Nanobody changes against a bacterial DksA C4-type domain-containing protein

The surface that the nanobody covered on this bacterial DksA C4-type domain-containing protein had two parts: a short strand near the N terminus and a largely hydrophobic helical face near the C terminus. Structures and outcomes alike were computed rather than measured, and every effect on binding was a judgement drawn from how a modelled interface scored.

Target sequence: MMIELWFPPKTRPSFVLVDEDGNDEVGAELTDAEVYCDLCNADIPLRPVPVVSGYALCLECLPKIEPKWERQVTPLLKLIWQTQMASE

Starting nanobody: QVQLQESGGGLVQAGGSLRLSCAASGNIYRIYVMGWYRQAPGKEREFVASILSERYTEYADSVKGRFTISRDNAKNTVYLQMNSLKPEDTAVYYCAVIGLESPSYPIAYFYWGQGTQVTVSS

Predicted complex (target, then binder):
Amino acid sequence: MMIELWFPPKTRPSFVLVDEDGNDEVGAELTDAEVYCDLCNADIPLRPVPVVSGYALCLECLPKIEPKWERQVTPLLKLIWQTQMASE
Amino acid sequence: QVQLQESGGGLVQAGGSLRLSCAASGNIYRIYVMGWYRQAPGKEREFVASILSERYTEYADSVKGRFTISRDNAKNTVYLQMNSLKPEDTAVYYCAVIGLESPSYPIAYFYWGQGTQVTVSS
């Protein structure tokens, strides 16, 4: 079974600020779509998101579904995620 | 499809050195991380080393200080310099990458190489 590493699309905020002239002002920055683990419903904030058979899985739930892939994929995936947690 | 081809394996005496290479080819838009795994007979495949950049590398404890991973992004190639080799390093060594085939399809995949045999004699 293949693991997919998904980069969800970015989205605009769902609200608008109104300036003093009554014009709408939308948040200018795109944000990552919210993704939740299909097994435990925890937020998955890091990208890419592991997907197995269509299920998005956090690192704690991935081994429960695909123990082989956790041992094989996680070492490389964690390196990518480290760049997202570092100030670079 | 992405194809990975390892080279540089062979027979070497304990204490010797080898340099493995792995070139990625095919439909590749971006390679995020490259790495090496190994599998000895009767054992599970295990992580050896990975590289995203010179600042972001990782090594299995059993190879730290002896092995050095490096990468040439222009050639989509990863290298493993293996020094001070021991008989317990004997295994088939596999290249692996996480890569994206297209900027318009937001799914990256984990790809395996075919493997190259490293045999360290005592």
């Amino acid at each position: 079974m293949m693991i997919e590493l998904w980069f969800p699309p970015k989205t605009r905020p769902s609200f608008v600020l109104v300036d003093e002239d009554g014009n709408d002002e939308v948040g200018a920055e795109l944000t990552d779509a919210e993704v939740y683990c299909d097994l435990c419903n925890a937020d998955i904030p890091l990208r890419p998101v592991p997907v197995v058979s269509g299920y998005a899985l956090c690192l704690e739930c991935l081994p429960k579904i695909e123990p082989k892939w956790e041992r094989q994929v996680t070492p490389l995936l964690k390196l990518i995620w480290q760049t997202q947690m570092a100030s670079e | 499809q992405v194809q990975l081809q390892e080279s540089g394996g062979g027979l070497v005496q304990a204490g010797g050195s080898l340099r493995l290479s792995c070139a990625a080819s095919g439909n590749i838009y971006r390679i995020y991380v490259m790495g090496w795994y190994r599998q000895a007979p009767g054992k599970e495949r295990e992580f050896v080393a990975s590289i995203l950049s010179e600042r972001y590398t990782e090594y299995a404890d059993s190879v730290k200080g002896r092995f050095t991973i490096s990468r040439d992004n222009a050639k989509n190639t990863v290298y493993l310099q293996m020094n001070s080799l021991k008989p317990e390093d004997t295994a088939v060594y596999y290249c692996a990458v996480i890569g994206l085939e297209s900027p318009s399809y937001p799914i990256a995949y984990f790809y395996w190489g075919q493997g190259t045999q490293v045999t360290v004699s005592s």

Residues are numbered sequentially along each chain, with no antibody numbering scheme. In the starting model, the nanobody's CDR3 ran alongside target residues M2 to F7, while CDR1, CDR2, the framework and part of CDR3 covered the helical face from R71 to T83. Each mutant was built on the working design, the best one up to that point, and compared with it. All changes were in the nanobody.

V33I/L52M ranked worse than the starting design in the prediction. V33 in CDR1 had rested on the target's L76, L79 and I80, and L52 in CDR2 on L79, I80 and T83. Both replacements were still hydrophobic, but the mutant could not be placed on the target with confidence. Shape may have mattered on this shared patch, though neither change could be singled out.

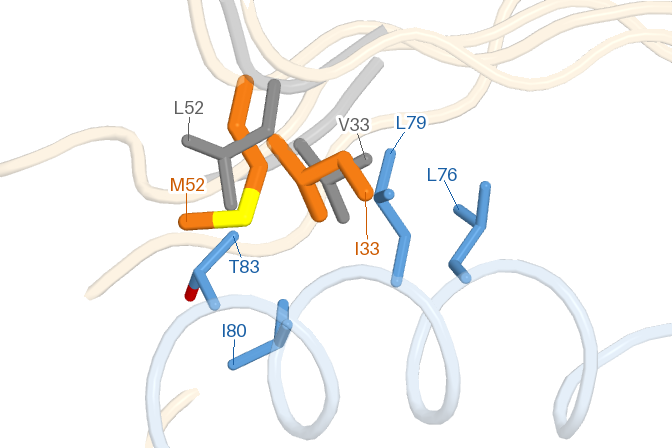
V33I/L52M beside target L76, L79, I80 and T83, with old side chains in gray, new ones in orange and target residues in blue. These views use one predicted model apiece and draw its polar contacts as dashes; the text follows the consensus of the predictions, so the two can differ.

I107Y scored above the starting design and became the working design. Like the isoleucine, the tyrosine at this CDR3 position lay against the target's E4 and W6, while the neighbouring P106 moved its side-chain contact from target F7 to W6. A flat aromatic ring probably made a better partner for the tryptophan than a branched aliphatic group did.

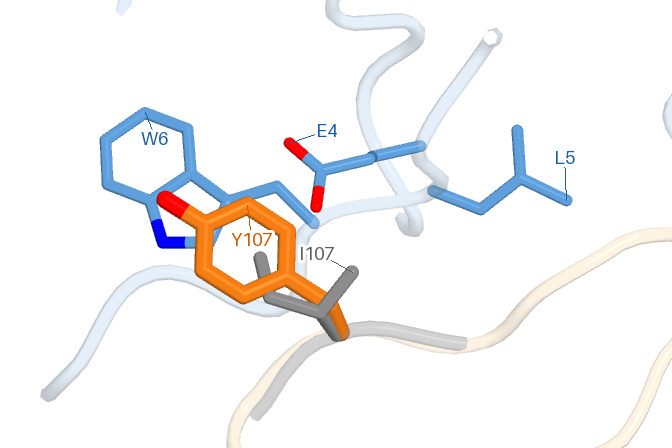
I107Y with target E4, L5 and W6.

Y109L came out behind in the prediction. Y109 in CDR3 had touched the target's M2 and E4 and made a hydrogen bond to E4. Leucine kept only the contact with M2. It is shorter and has no hydroxyl to offer a glutamate, which plausibly accounted for the loss.

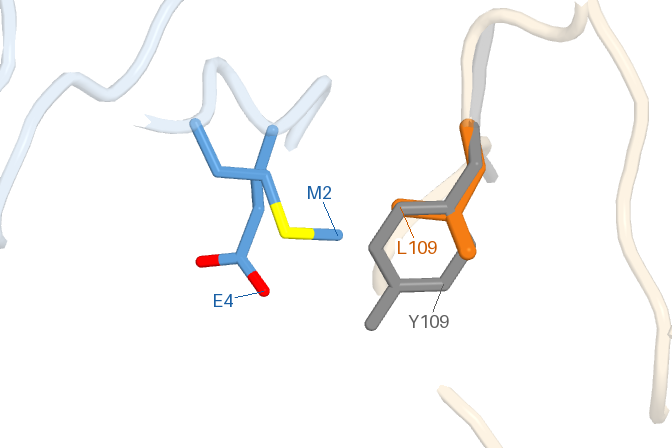
Y109L with target M2 and E4.

I98M/F110Y ranked far worse, and its modelled position on the target was unreliable. In CDR3, I98 had bridged the target's strand and helical face by touching L5, L76, L77 and I80, and F110 had covered Q72, V73 and L76. A more flexible chain at 98 or an added hydroxyl at 110 could each have disturbed this greasy region.

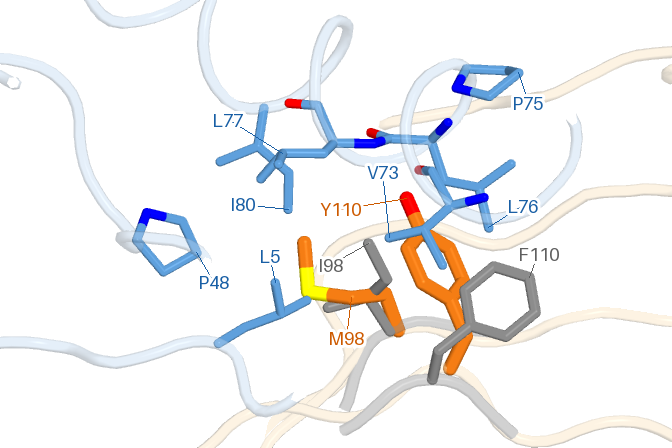
I98M/F110Y with target L5, V73, L76, L77 and I80.

Y107T scored far below the working design. Threonine still reached the target's E4 but not W6, and the nanobody's P106 lost its contact with W6 too. The side chain seemed too small to cover the tryptophan, which both isoleucine and tyrosine had reached.

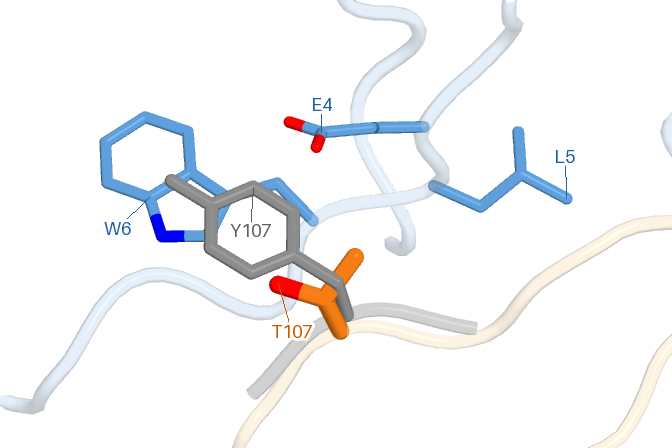
Y107T with target E4, L5 and W6.

A108D was predicted to be very harmful. A108 in CDR3 had formed a backbone-to-backbone hydrogen bond with the target's L5, as paired strands do. With aspartate there, no dependable complex emerged. A charged group beside the target's nonpolar L5 and F7 would be costly to bury, and its extra bulk may also have hindered the pairing.

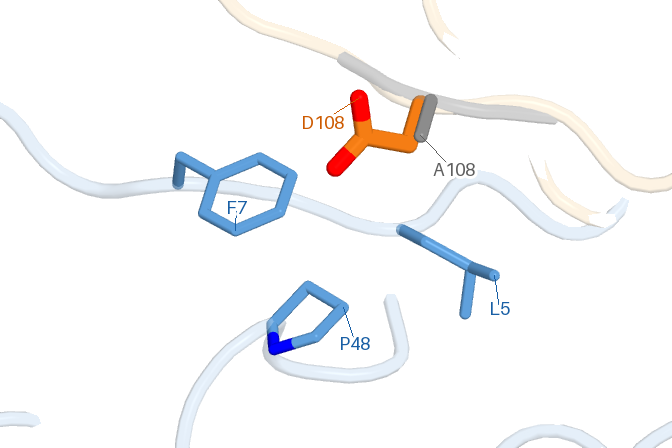
A108D with target L5, F7 and P48.

P106Y/Y107I ranked worse. Y106 kept the backbone hydrogen bond that proline had made with the target's F7, but its side chain lay on F7 and P13 instead of W6. I107 still touched E4 and W6, and Y32 in CDR1 gained contacts with target L17 and V26. The added contacts brought no net benefit. Since this mutant undid the favorable I107Y, the effect of P106Y itself was unclear.

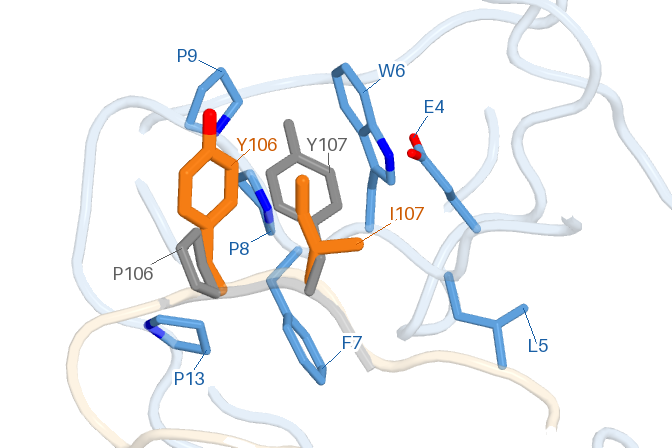
P106Y/Y107I with target E4, W6, F7 and P13.

Y32R/G35N came out far behind in the prediction, with no trustworthy placement on the target. In CDR1, Y32 had leaned on the target's F7 and I80, while G35 only grazed L76. The changes put a charge beside hydrophobic residues and a polar side chain where there had been none, and either could have been responsible.

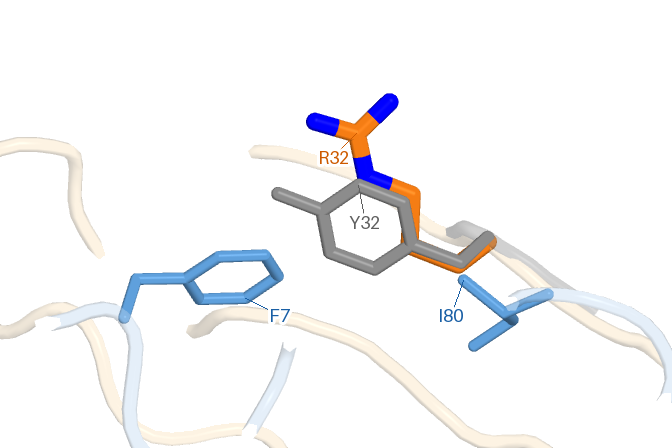
Y32R, from the Y32R/G35N mutant, with target F7 and I80.

A108I scored far below the working design. The model no longer settled on a credible complex in which to look for alanine's backbone bond to target L5. Because a hydrophobic replacement fared badly just as aspartate had, limited room looked a likelier explanation than charge alone.

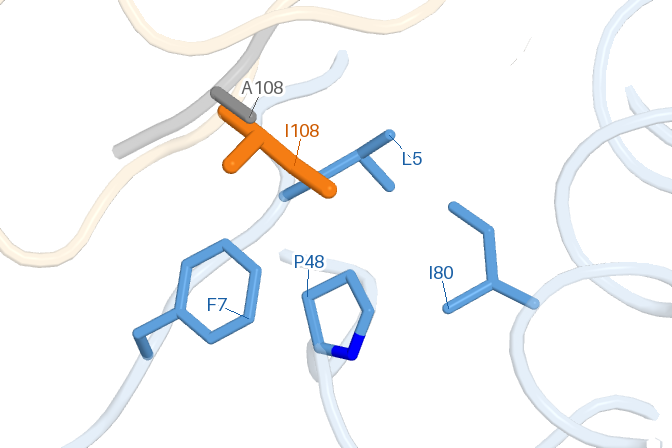
A108I with target L5, F7, P48 and I80.

P106V was predicted to be harmful. Valine kept both the contact with the target's W6 and the backbone hydrogen bond to F7, so the contacts did not explain the result. Proline restricts the backbone and may have helped hold CDR3 in shape for pairing with the strand.

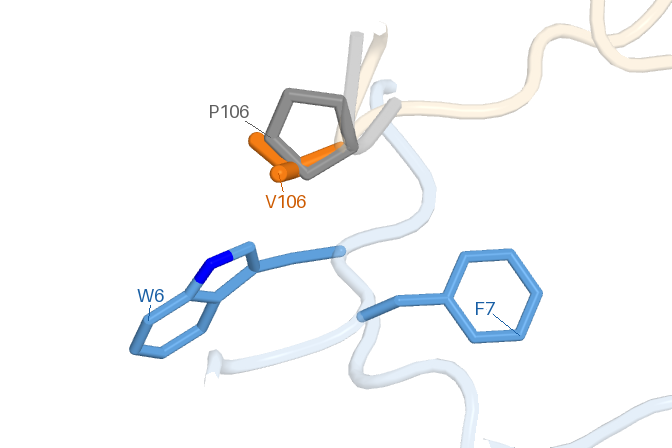
P106V with target W6 and F7.

V33L ranked far worse. Valine had fitted against the target's L76, L79 and I80, whereas the leucine mutant had no convincing bound arrangement. Leucine is longer by one carbon and branches farther from the backbone. Taken with the earlier mutant containing V33I, this suggested a snug site with little space beyond a valine.

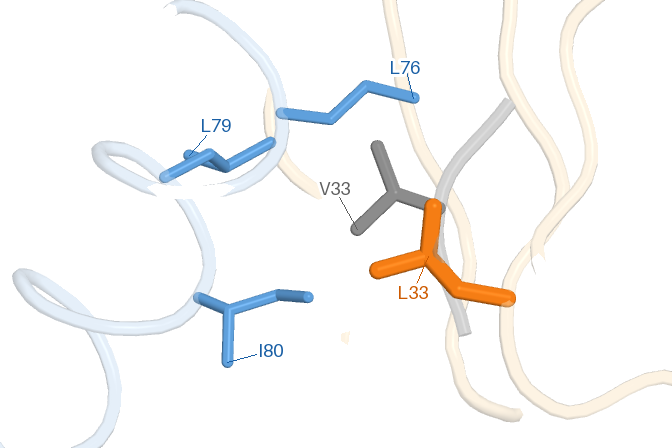
V33L with target L76, L79 and I80.

F110M came out ahead in the prediction and was carried forward. Methionine kept phenylalanine's contacts with the target's V73 and L76 and gave up the one with Q72. Its slimmer, flexible side chain may have settled against the aliphatic residues more easily than a rigid ring, so touching more residues was not necessarily an advantage.

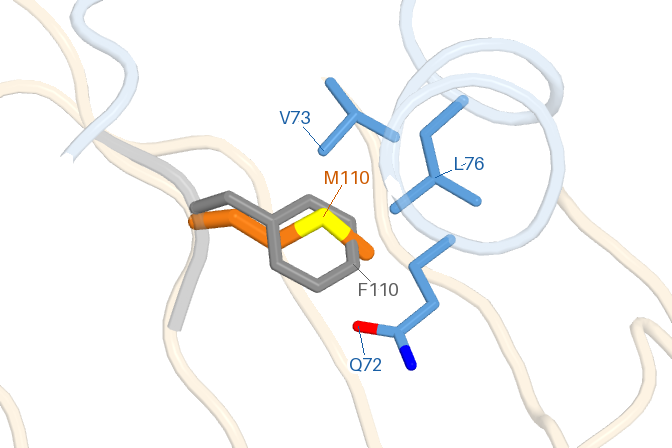
F110M with target Q72, V73 and L76.

A96L/Y109L scored far below the new working design, and its binding mode was left uncertain. A96, at the base of CDR3, had only brushed the target's L76, and Y109 had supplied the hydrogen bond to E4 and a contact with M2. Y109L alone had been less damaging, although in an earlier design, so crowding by leucine at 96 may have added to the penalty.

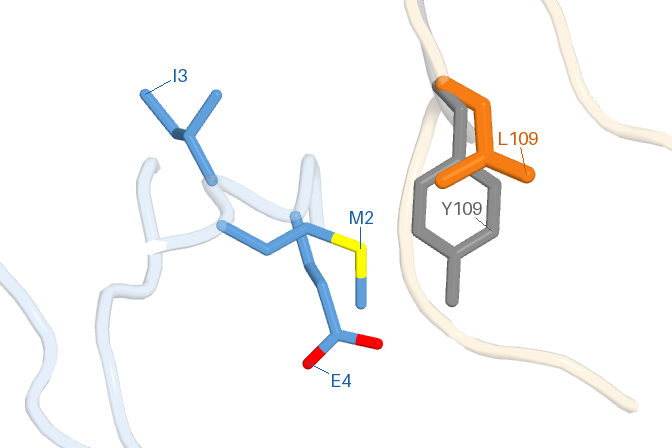
Y109L, from the A96L/Y109L mutant, with target M2, I3 and E4.

I98A/Y109I was predicted to be very harmful and gave no reliable complex. Alanine would be too short to fill the space I98 had occupied among the target's L5, L76, L77 and I80. Isoleucine at 109 could not reproduce tyrosine's hydrogen bond to E4. Both parts of the interface probably suffered, in unknown proportions.

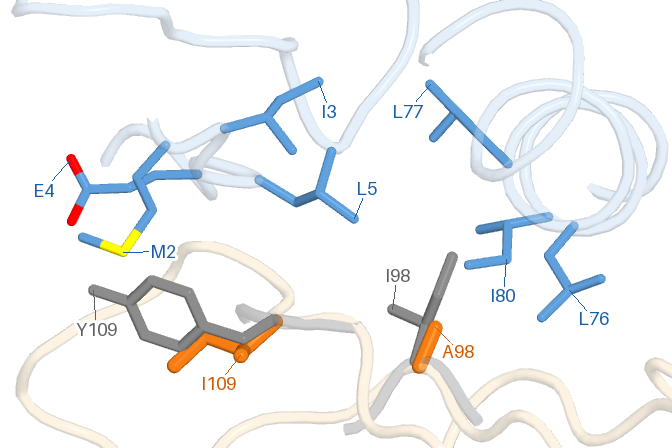
I98A/Y109I with target M2, E4, L5, L76, L77 and I80.

P106Y/A108L ranked far worse. The backbone bonds to the target's F7 and L5 survived, Y106 touched R12 in place of W6, and L108 pressed against L5, F7 and P48. However, the nanobody shifted on the target. Its Y32 lost F7 and I80, its Y56 lost L79, and its E58 gained a salt bridge to K78. Bulk at 108 may have forced the shift, in keeping with the other replacements there, but P106Y could also have contributed.

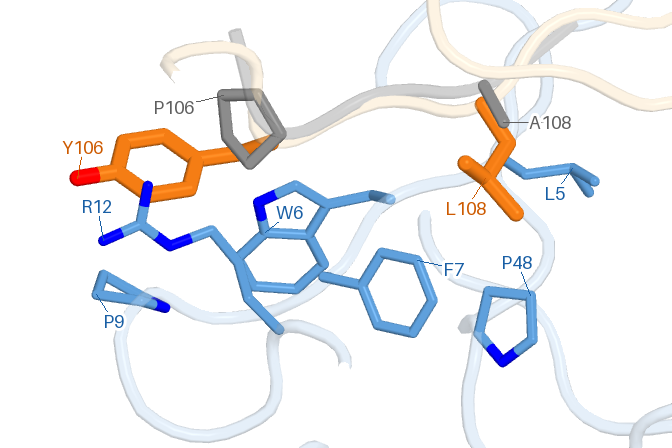
P106Y/A108L with target L5, W6, F7, R12 and P48.

Y56I/Y107R came out far behind in the prediction, without a well-defined position on the target. Y56 in CDR2 had spread over the target's L79, Q82, T83 and A86, and Y107 over E4 and W6. Arginine might in principle have paired with E4, but the mutant gave up an aromatic ring at each site, and the two effects could not be separated.

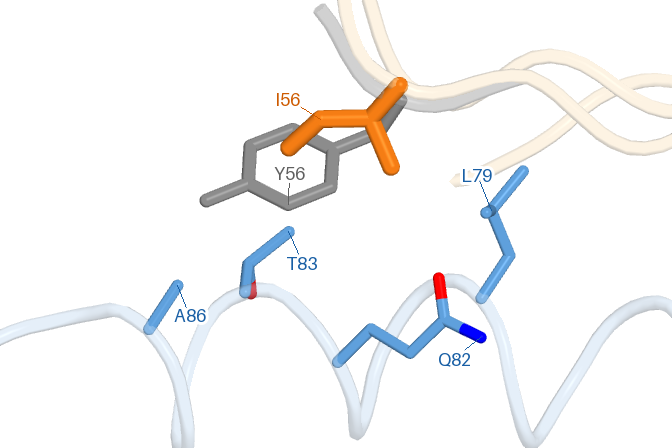
Y56I, from the Y56I/Y107R mutant, with target L79, Q82, T83 and A86.

G99A/L100M scored above the working design and replaced it. Neither CDR3 residue had been in consistent contact with the target. A99 still was not, but M100 now reached the target's F7, while the nanobody's Y56 lost Q82 and its P106 lost W6. Methionine sits well against aromatic rings, and alanine may have stiffened the loop, so either change could have helped.

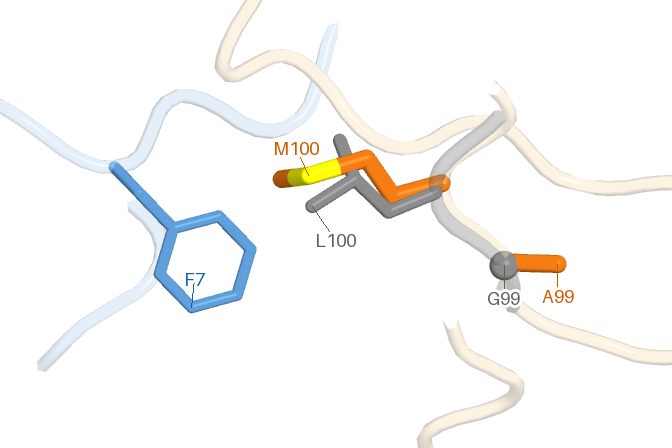
G99A/L100M with target F7.

S50V/Y107W was predicted to be very harmful. S50 in CDR2 had touched the target's L76, and valine added L79. W107 kept E4 and W6 and extended to target V51, while P106 regained side-chain contact with F7. These gains did not explain the outcome, although either larger side chain might have strained an already close fit.

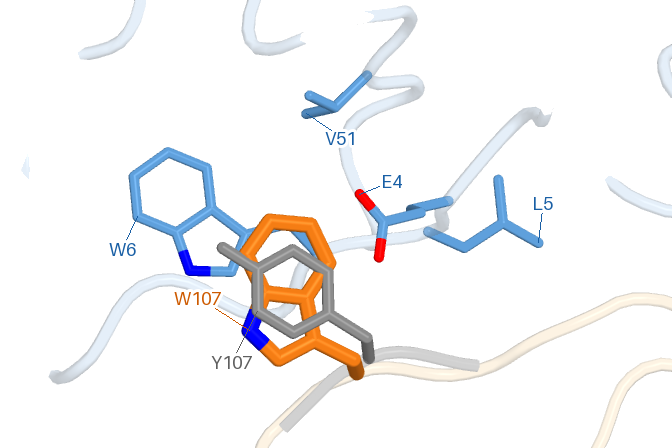
Y107W, from the S50V/Y107W mutant, with target E4, L5, W6 and V51.

L52Y/Y105R ranked better and became the working design. Y52 in CDR2 met the target's L79, I80 and T83, as leucine had. R105 in CDR3, like the tyrosine before it, only skimmed E4 and showed no salt bridge. The ring at 52 may have covered the helix more fully, or the positive charge may have suited this acidic target, but the unchanged contacts did not settle which.

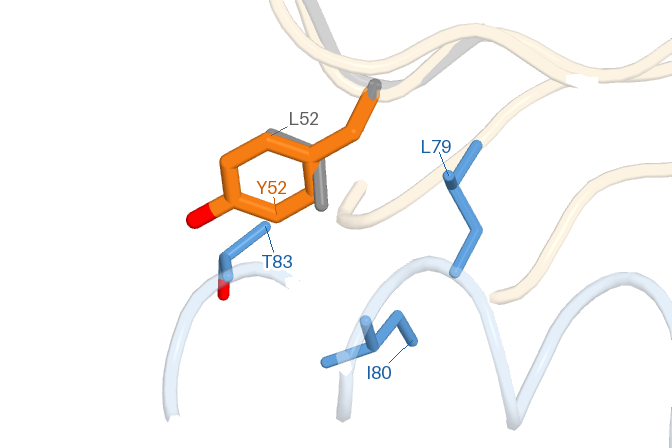
L52Y, from the L52Y/Y105R mutant, with target L79, I80 and T83.

That last mutant, carrying L52Y/G99A/L100M/Y105R/I107Y/F110M relative to the start, was the best overall. It ranked far better than the starting nanobody in the prediction, and its interface was modelled with confidence.

Final nanobody: QVQLQESGGGLVQAGGSLRLSCAASGNIYRIYVMGWYRQAPGKEREFVASIYSERYTEYADSVKGRFTISRDNAKNTVYLQMNSLKPEDTAVYYCAVIAMESPSRPYAYMYWGQGTQVTVSS

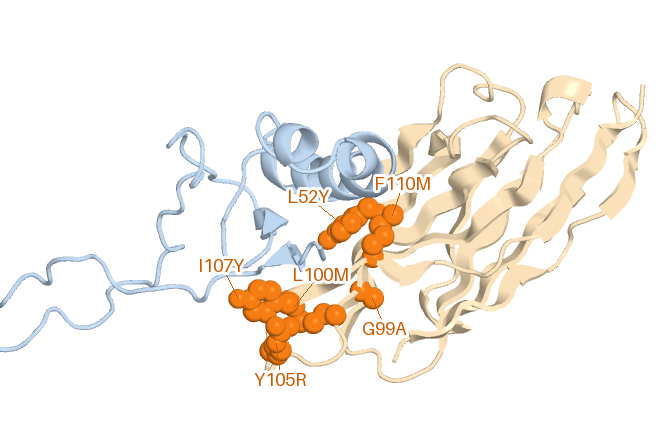
The final complex, with the target in pale blue, the nanobody in pale orange and side chains that differ from the start as orange spheres.

Along the target's strand, the predictions favored backbone pairing from nanobody positions 106 and 108 to F7 and L5, with proline at 106 and a small alanine at 108. They favored tyrosine at 107 against W6 and tyrosine at 109 to hydrogen-bond with E4. Methionine at 100 beside F7, alanine at 99 and arginine at 105 were supported only as parts of paired changes.

On the helical face, they favored closely fitted hydrophobic side chains around the target's L76, L79 and I80: valine at 33, isoleucine at 98 and methionine at 110. Tyrosines at 32, 52 and 56 completed that cover, though none was tested alone. The framework kept F47 against target P75 and L76, Y37 hydrogen-bonded to the backbone of Q72, W112 against Q72 and E44 in a salt bridge with R71, and none of these was varied. The predictions argued most clearly against extra bulk at 33 or 108, a negative charge at 108, a small polar residue at 107, and giving up the proline at 106 or the tyrosine at 109.